Single changes to a minibinder against ribosome maturation factor RimM

The target was ribosome maturation factor RimM from Hyphomonadaceae.

Target sequence: MAVDKSLVCVGAIGGAHGVRGEVRVRSFTLYPEDVFAYGPLLNETGSVMLTAKTARPSKNHFVVDAEETKTREEWEALKGEKLYVHRDMLPEPEDDEFYYDDLLGLTVTHMDGRALGKVKSVQNFGADDLLEVVAPDNRTAYFLPFTKAVIPVVRMAEKELLAEPDESYLPEHLQTGEGESAGE

Starting binder: DIELLYRFLMARAGTPDPEILAETLWENFGATRAFFRERGYSEPKIYRLIHIMFRRLRKAARQ

Predicted structure:
Amino acid sequence: MAVDKSLVCVGAIGGAHGVRGEVRVRSFTLYPEDVFAYGPLLNETGSVMLTAKTARPSKNHFVVDAEETKTREEWEALKGEKLYVHRDMLPEPEDDEFYYDDLLGLTVTHMDGRALGKVKSVQNFGADDLLEVVAPDNRTAYFLPFTKAVIPVVRMAEKELLAEPDESYLPEHLQTGEGESAGE
Amino acid sequence: DIELLYRFLMARAGTPDPEILAETLWENFGATRAFFRERGYSEPKIYRLIHIMFRRLRKAARQ
Repeated sequence: MAVDKSLVCVGAIGGAHGVRGEVRVRSFTLYPEDVFAYGPLLNETGSVMLTAKTARPSKNHFVVDAEETKTREEWEALKGEKLYVHRDMLPEPEDDEFYYDDLLGLTVTHMDGRALGKVKSVQNFGADDLLEVVAPDNRTAYFLPFTKAVIPVVRMAEKELLAEPDESYLPEHLQTGEGESAGE
Repeated sequence: DIELLYRFLMARAGTPDPEILAETLWENFGATRAFFRERGYSEPKIYRLIHIMFRRLRKAARQ
């Protein structure tokens, strides 16, 4: 049976905690507490499994007092069950926050209007991420540092990055005098 | 709306310390949802406020 594609796995039941009906929950979210911030936790069919009343962190999980009344034995029998939320409850990133996967395929445009290509990948070789960009000819790949100095503007809604790189970062055919002249 | 959640947490925590406010929030999910439910907020709006608050408190704790 396939999991509903509108459901996103955000954690798992780790078993019972103690004898008073508390349950351990492992978080798979980037910031562990967010596992409880996207709605009640659902099973794979979309039925409510766990609604936290209180949670407290413990090493690699949370100890949760849930609205759902279950015995120690009932929680222990659910160990390993995955916990889901509805995809539409996940927040959209802030303007200055984005996921690497969201950068793939974005158009790169110079601040002066030159077309610089599209993002093929994001790679990290040290302190800064590097954008691998395929030039408009679809044959030339080159790297731009993903920094505010080189990419001052990220327009996720328009699927566009505005860049102002040192010309030395650009392949020769995209440099001033080789690329399309805007005239202004 | 977010300011109301902040005041709710401040009243329970007694301090503006963002780490303690975050602890207060996850220790009081049930009470938080009940507080906002009484004031006419839908469950989705309540969860979005909780998420926004965690994001704000994380930013504040890093400063």

All structures and effects on binding described here were predicted by computation, and none was measured in a laboratory.

1. The first mutant changed asparagine 28 to glutamate in the binder's second helix, where the asparagine only grazed target Lys53. Our calculations indicated that the change disfavored complex formation, and the starting design remained the incumbent. Glu28 also just brushed Lys53, forming no salt bridge despite its opposite charge. The contacts did not explain the loss.

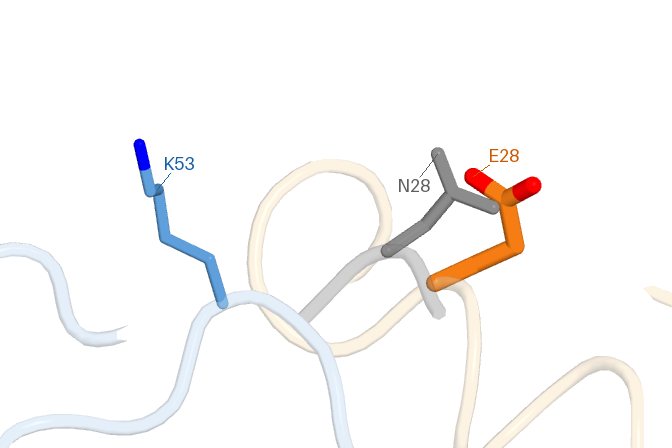
Asparagine 28 to glutamate beside target Lys53, with the old side chain in gray, the new one in orange and target residues in blue. In every panel, a dashed line is a polar contact in that particular model; only those that persist from model to model count as bonds in the text.

2. Tyrosine 47 to histidine altered a third-helix residue that lay against target Ala37, Tyr38, Gly39 and Pro40. Introduced into the binder, it severely compromised the predicted affinity and was dropped. No reliable bound structure emerged, so new contacts could not be assigned. The smaller, more polar ring may have covered this largely nonpolar patch poorly.

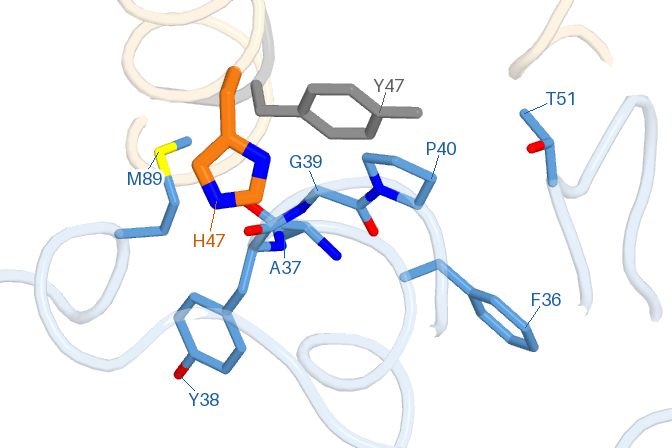
Tyrosine 47 to histidine near target Ala37 through Pro40, with the mutant overlaid on the incumbent's pose.

3. Proline 44 to leucine replaced a third-helix residue resting on target Met89. The mutant was expected to bind about as well as the incumbent and was not adopted. Leu44 still met Met89, which binder Tyr47 now reached as well. Exchanging one nonpolar contact for another apparently offered little.

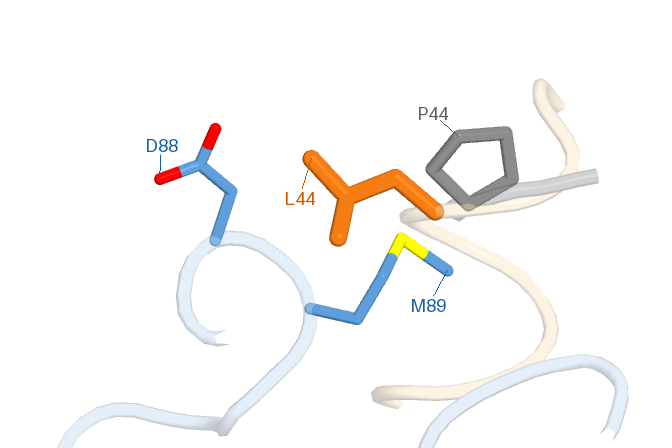
Proline 44 to leucine beside target Asp88 and Met89.

4. Tyrosine 47 to phenylalanine removed the hydroxyl from the binder ring covering target Ala37 through Pro40. The calculations indicated that this disfavored complex formation, and tyrosine was retained. Phe47 touched the same residues and cost less than histidine had. A six-membered ring therefore seemed to supply much of the fit, although no identified contact accounted for the hydroxyl's advantage.

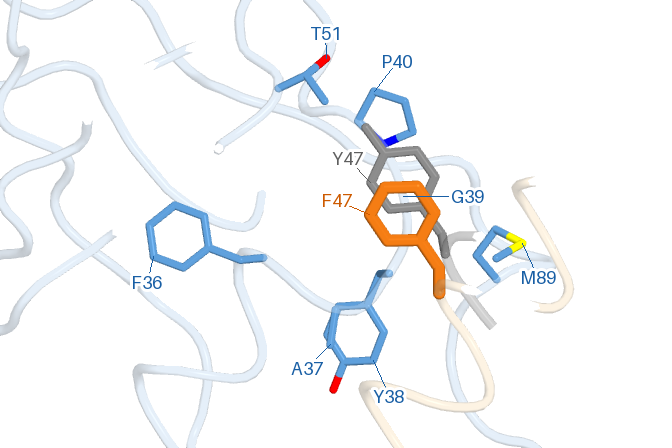
Tyrosine 47 to phenylalanine near target Ala37, Tyr38, Gly39 and Pro40.

5. Glutamate 27 to isoleucine changed a second-helix residue in glancing contact with target Lys53, Thr54 and Ala55. The change lowered the modelled affinity and was discarded. Ile27 made equally marginal contacts, which left the cause unclear. A branched, nonpolar side chain may have suited this peripheral helical position less well than glutamate.

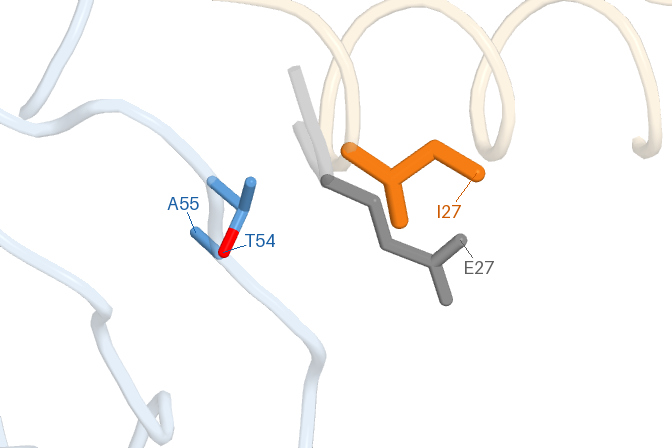
Glutamate 27 to isoleucine beside target Thr54 and Ala55.

6. Histidine 51 to tyrosine enlarged a third-helix ring that lay against target Tyr38 and Pro91. This mutant was predicted to bind more tightly and became the incumbent. Tyr51 kept those contacts and extended to target Asp34 and Ala37. The larger ring probably filled the space between the target's helix and neighboring loops more completely.

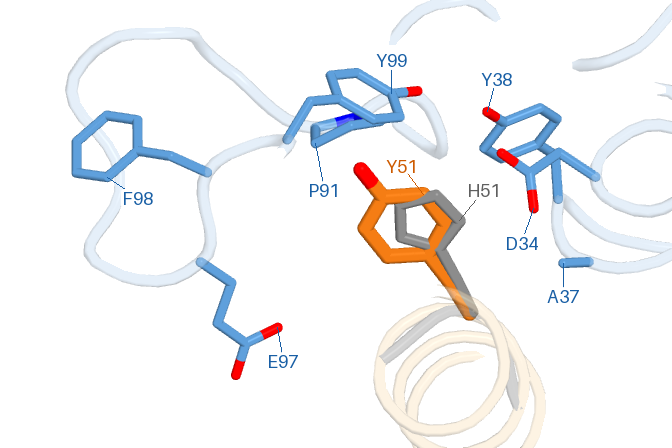
Histidine 51 to tyrosine among target Asp34, Ala37, Tyr38 and Pro91, with the earlier binder overlaid on the new pose.

7. Tryptophan 26 to leucine reduced a second-helix residue that contacted target Glu33, Ala55 and Pro57 and shared a backbone hydrogen bond with Ala55. Our calculations indicated that the change strongly disfavored complex formation, so it was rejected. Leu26 preserved the hydrogen bond and the contacts with Glu33 and Ala55, but touched Phe62 instead of Pro57. Binder Phe29 also lost contact with Ala55. In this sequence, the smaller side chain may have loosened the surrounding packing.

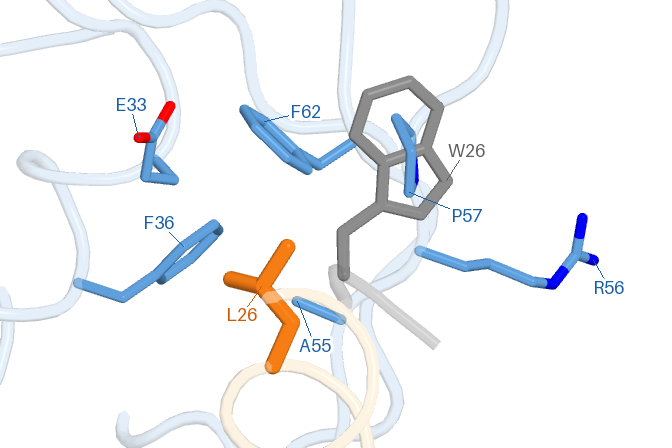
Tryptophan 26 to leucine among target Glu33, Ala55, Pro57 and Phe62.

8. Alanine 22 to arginine placed a long, positive side chain at a second-helix position with no consistent target contact. Introduced into the binder, it improved the computed affinity, and the new incumbent carried both Arg22 and Tyr51. Arg22 formed a salt bridge with target Glu33. The gain plausibly came from reaching an acidic group that alanine could neither touch nor complement.

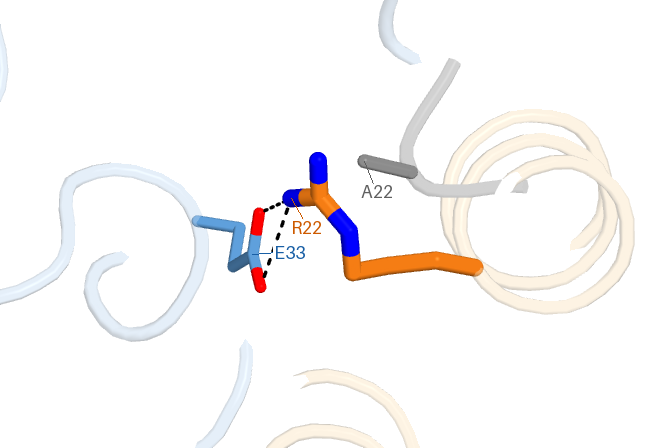
Alanine 22 to arginine near target Glu33.

9. Phenylalanine 54 to aspartate replaced a third-helix ring that rested against target Glu33. The mutant was expected to bind far less tightly than the incumbent and was set aside. Asp54 sat close to the negative charges of target Glu33 and Asp34. Repulsion probably compounded the loss of the ring's packing.

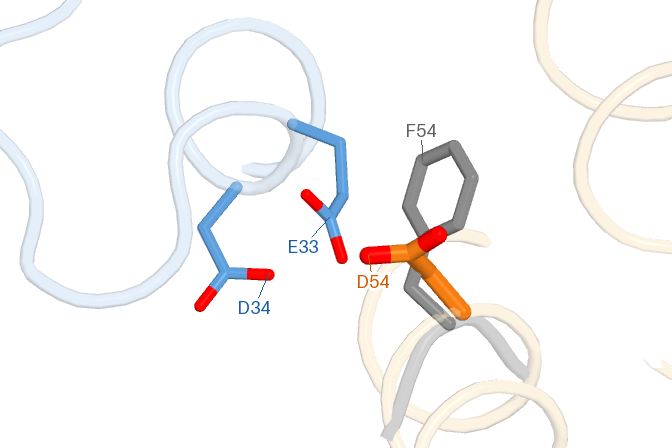
Phenylalanine 54 to aspartate near target Glu33 and Asp34, with the earlier binder overlaid on the new pose.

10. Asparagine 28 to tyrosine returned to the binder position that skimmed target Lys53. The calculations indicated that this disfavored complex formation, and asparagine stayed. Tyr28 made no closer contact with the lysine. Neither an acid nor an aromatic ring had helped here, for reasons the contacts did not reveal.

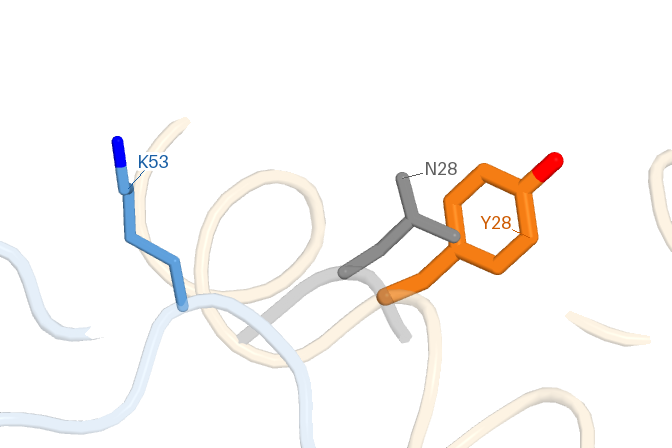
Asparagine 28 to tyrosine beside target Lys53.

11. Tyrosine 47 to alanine removed the binder ring spanning target Ala37 through Pro40. The change sharply reduced the predicted affinity and was not kept. Ala47 reached only Tyr38. Together with the histidine and phenylalanine mutants, this suggested that the patch needed broad, mostly nonpolar coverage, best supplied by tyrosine among the residues tried.

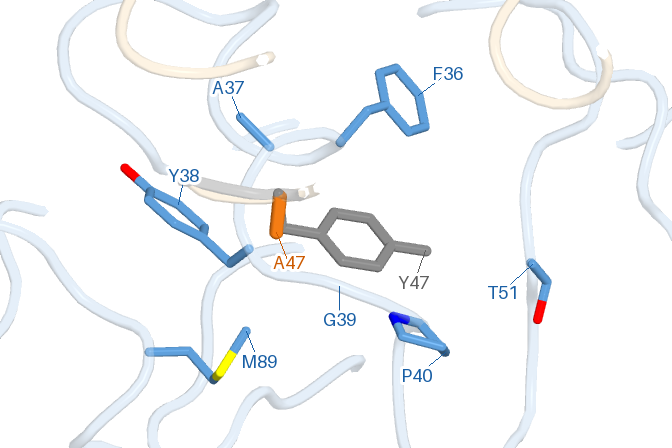
Tyrosine 47 to alanine near target Ala37 through Pro40.

12. Arginine 55 to aspartate reversed a charge in the third helix. The arginine lay against target Asp96 and Glu97, forming a salt bridge with the former and a hydrogen bond to the backbone of the latter. The mutant was predicted to bind much more weakly, leaving the incumbent in place. Asp55 had no stable target contact, and the binder shifted position. The short, negative side chain was presumably both unable to reach this acidic stretch and repelled by it.

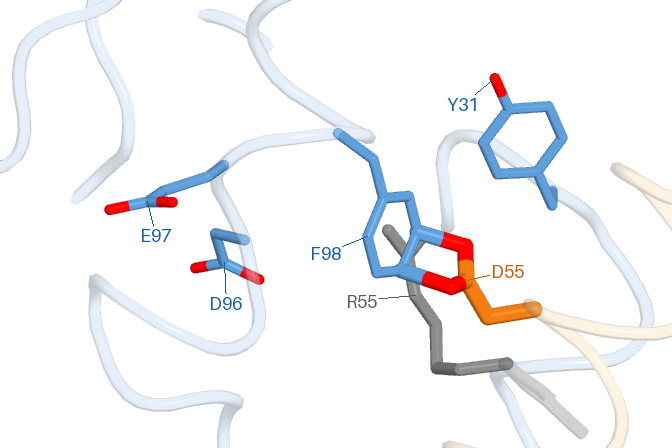
Arginine 55 to aspartate near target Asp96, Glu97 and Phe98.

13. Tryptophan 26 to leucine was tested again, now in a binder carrying Arg22. The tryptophan contacted target Glu33, Ala55 and Pro57 and hydrogen-bonded to the Ala55 backbone. Our calculations indicated that the change favored complex formation, and this mutant became the incumbent. Leu26 kept the backbone-to-backbone bond and nestled against Ala55 and Phe62, without touching Glu33. Arg22 was the only sequence difference from mutant 7, so the effect of leucine appeared to depend on it. Arginine, one helical turn away, may have made the bulky ring unnecessary near Glu33, although the contacts did not establish this.

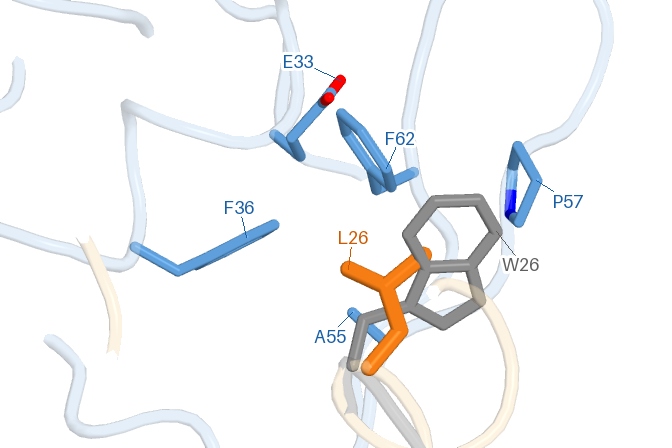
Tryptophan 26 to leucine near target Glu33, Ala55, Pro57 and Phe62, with the earlier binder overlaid on the new pose.

14. Arginine 58 to glutamine neutralized a third-helix residue that leaned on target Tyr31 and formed salt bridges with Glu33 and Asp34. Introduced into the binder, it greatly weakened the modelled affinity and was rejected. The mutant could not be placed on the target with confidence. Glutamine, being shorter and uncharged, could not have replaced the salt bridges, which likely helped anchor the helix.

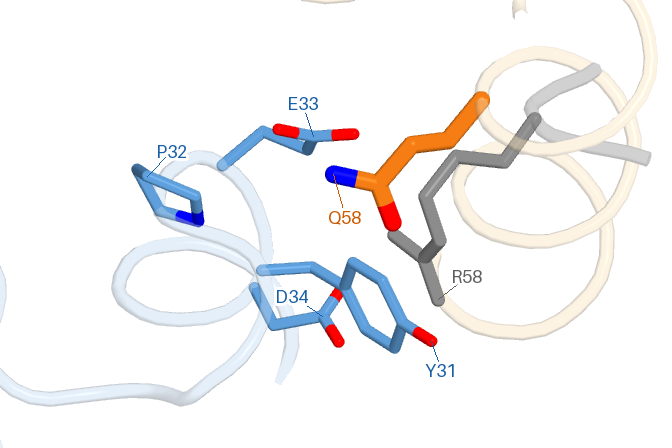
Arginine 58 to glutamine near target Tyr31, Glu33 and Asp34, with the mutant overlaid on the incumbent's pose.

15. Proline 44 to glutamine put a polar side chain at the binder position touching target Met89. The mutant was expected to bind about as tightly as the incumbent, which was retained. Gln44 maintained the contact, as leucine had, suggesting that this position tolerated varied chemistry.

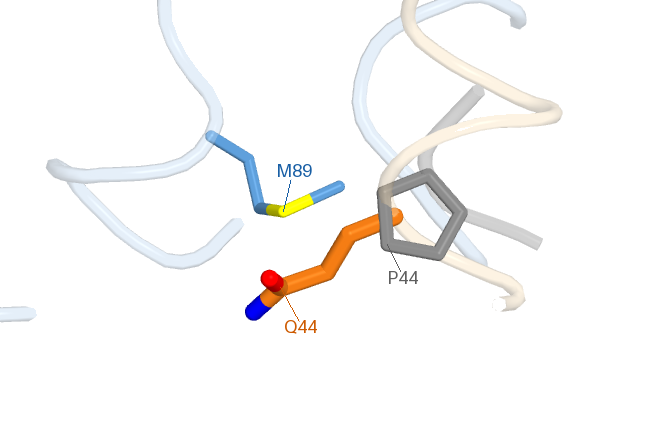
Proline 44 to glutamine beside target Met89.

The best design was mutant 13, which combined Arg22, Leu26 and Tyr51. It was predicted to bind far better than the starting design, with a confidently modelled interface.

Final binder: DIELLYRFLMARAGTPDPEILRETLLENFGATRAFFRERGYSEPKIYRLIYIMFRRLRKAARQ

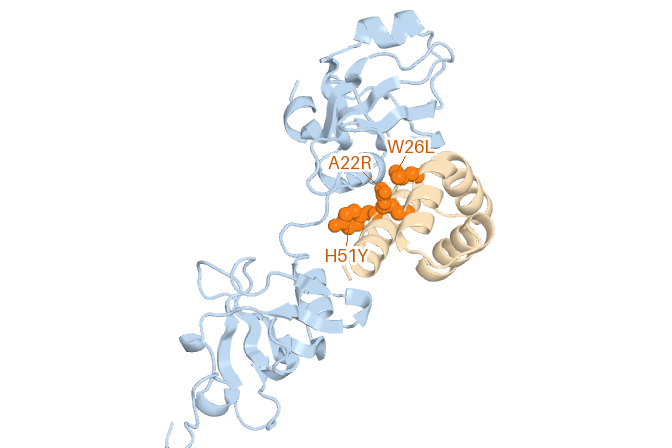
The final complex, with the target in pale blue, the binder in pale orange and the side chains that differ from the start as orange spheres.

The predictions favored a binder that joined aromatic packing to positive charge. In the third helix, tyrosine was preferred at position 47, over target Ala37 through Pro40, and at position 51, against Asp34, Ala37, Tyr38 and Pro91. Binder Phe54 and Arg58 suited the acidic patch around target Glu33. Arginine was also favored at positions 22 and 55, although neither was among the final model's steady contacts, whereas binder Arg48 paired there with target Asp95.

The second helix held the target's strand at Lys53 and Ala55 through backbone hydrogen bonds from positions 26, 29 and 30. Binder Phe29 added packing and Arg33 formed a salt bridge with target Glu67, though neither was varied. Leucine at position 26 was favored only alongside Arg22, and position 44 was permissive. The predictions argued against acids at positions 54 and 55, removing the charge at 58, shrinking the ring at 47, and the replacements tried at the peripheral positions 27 and 28.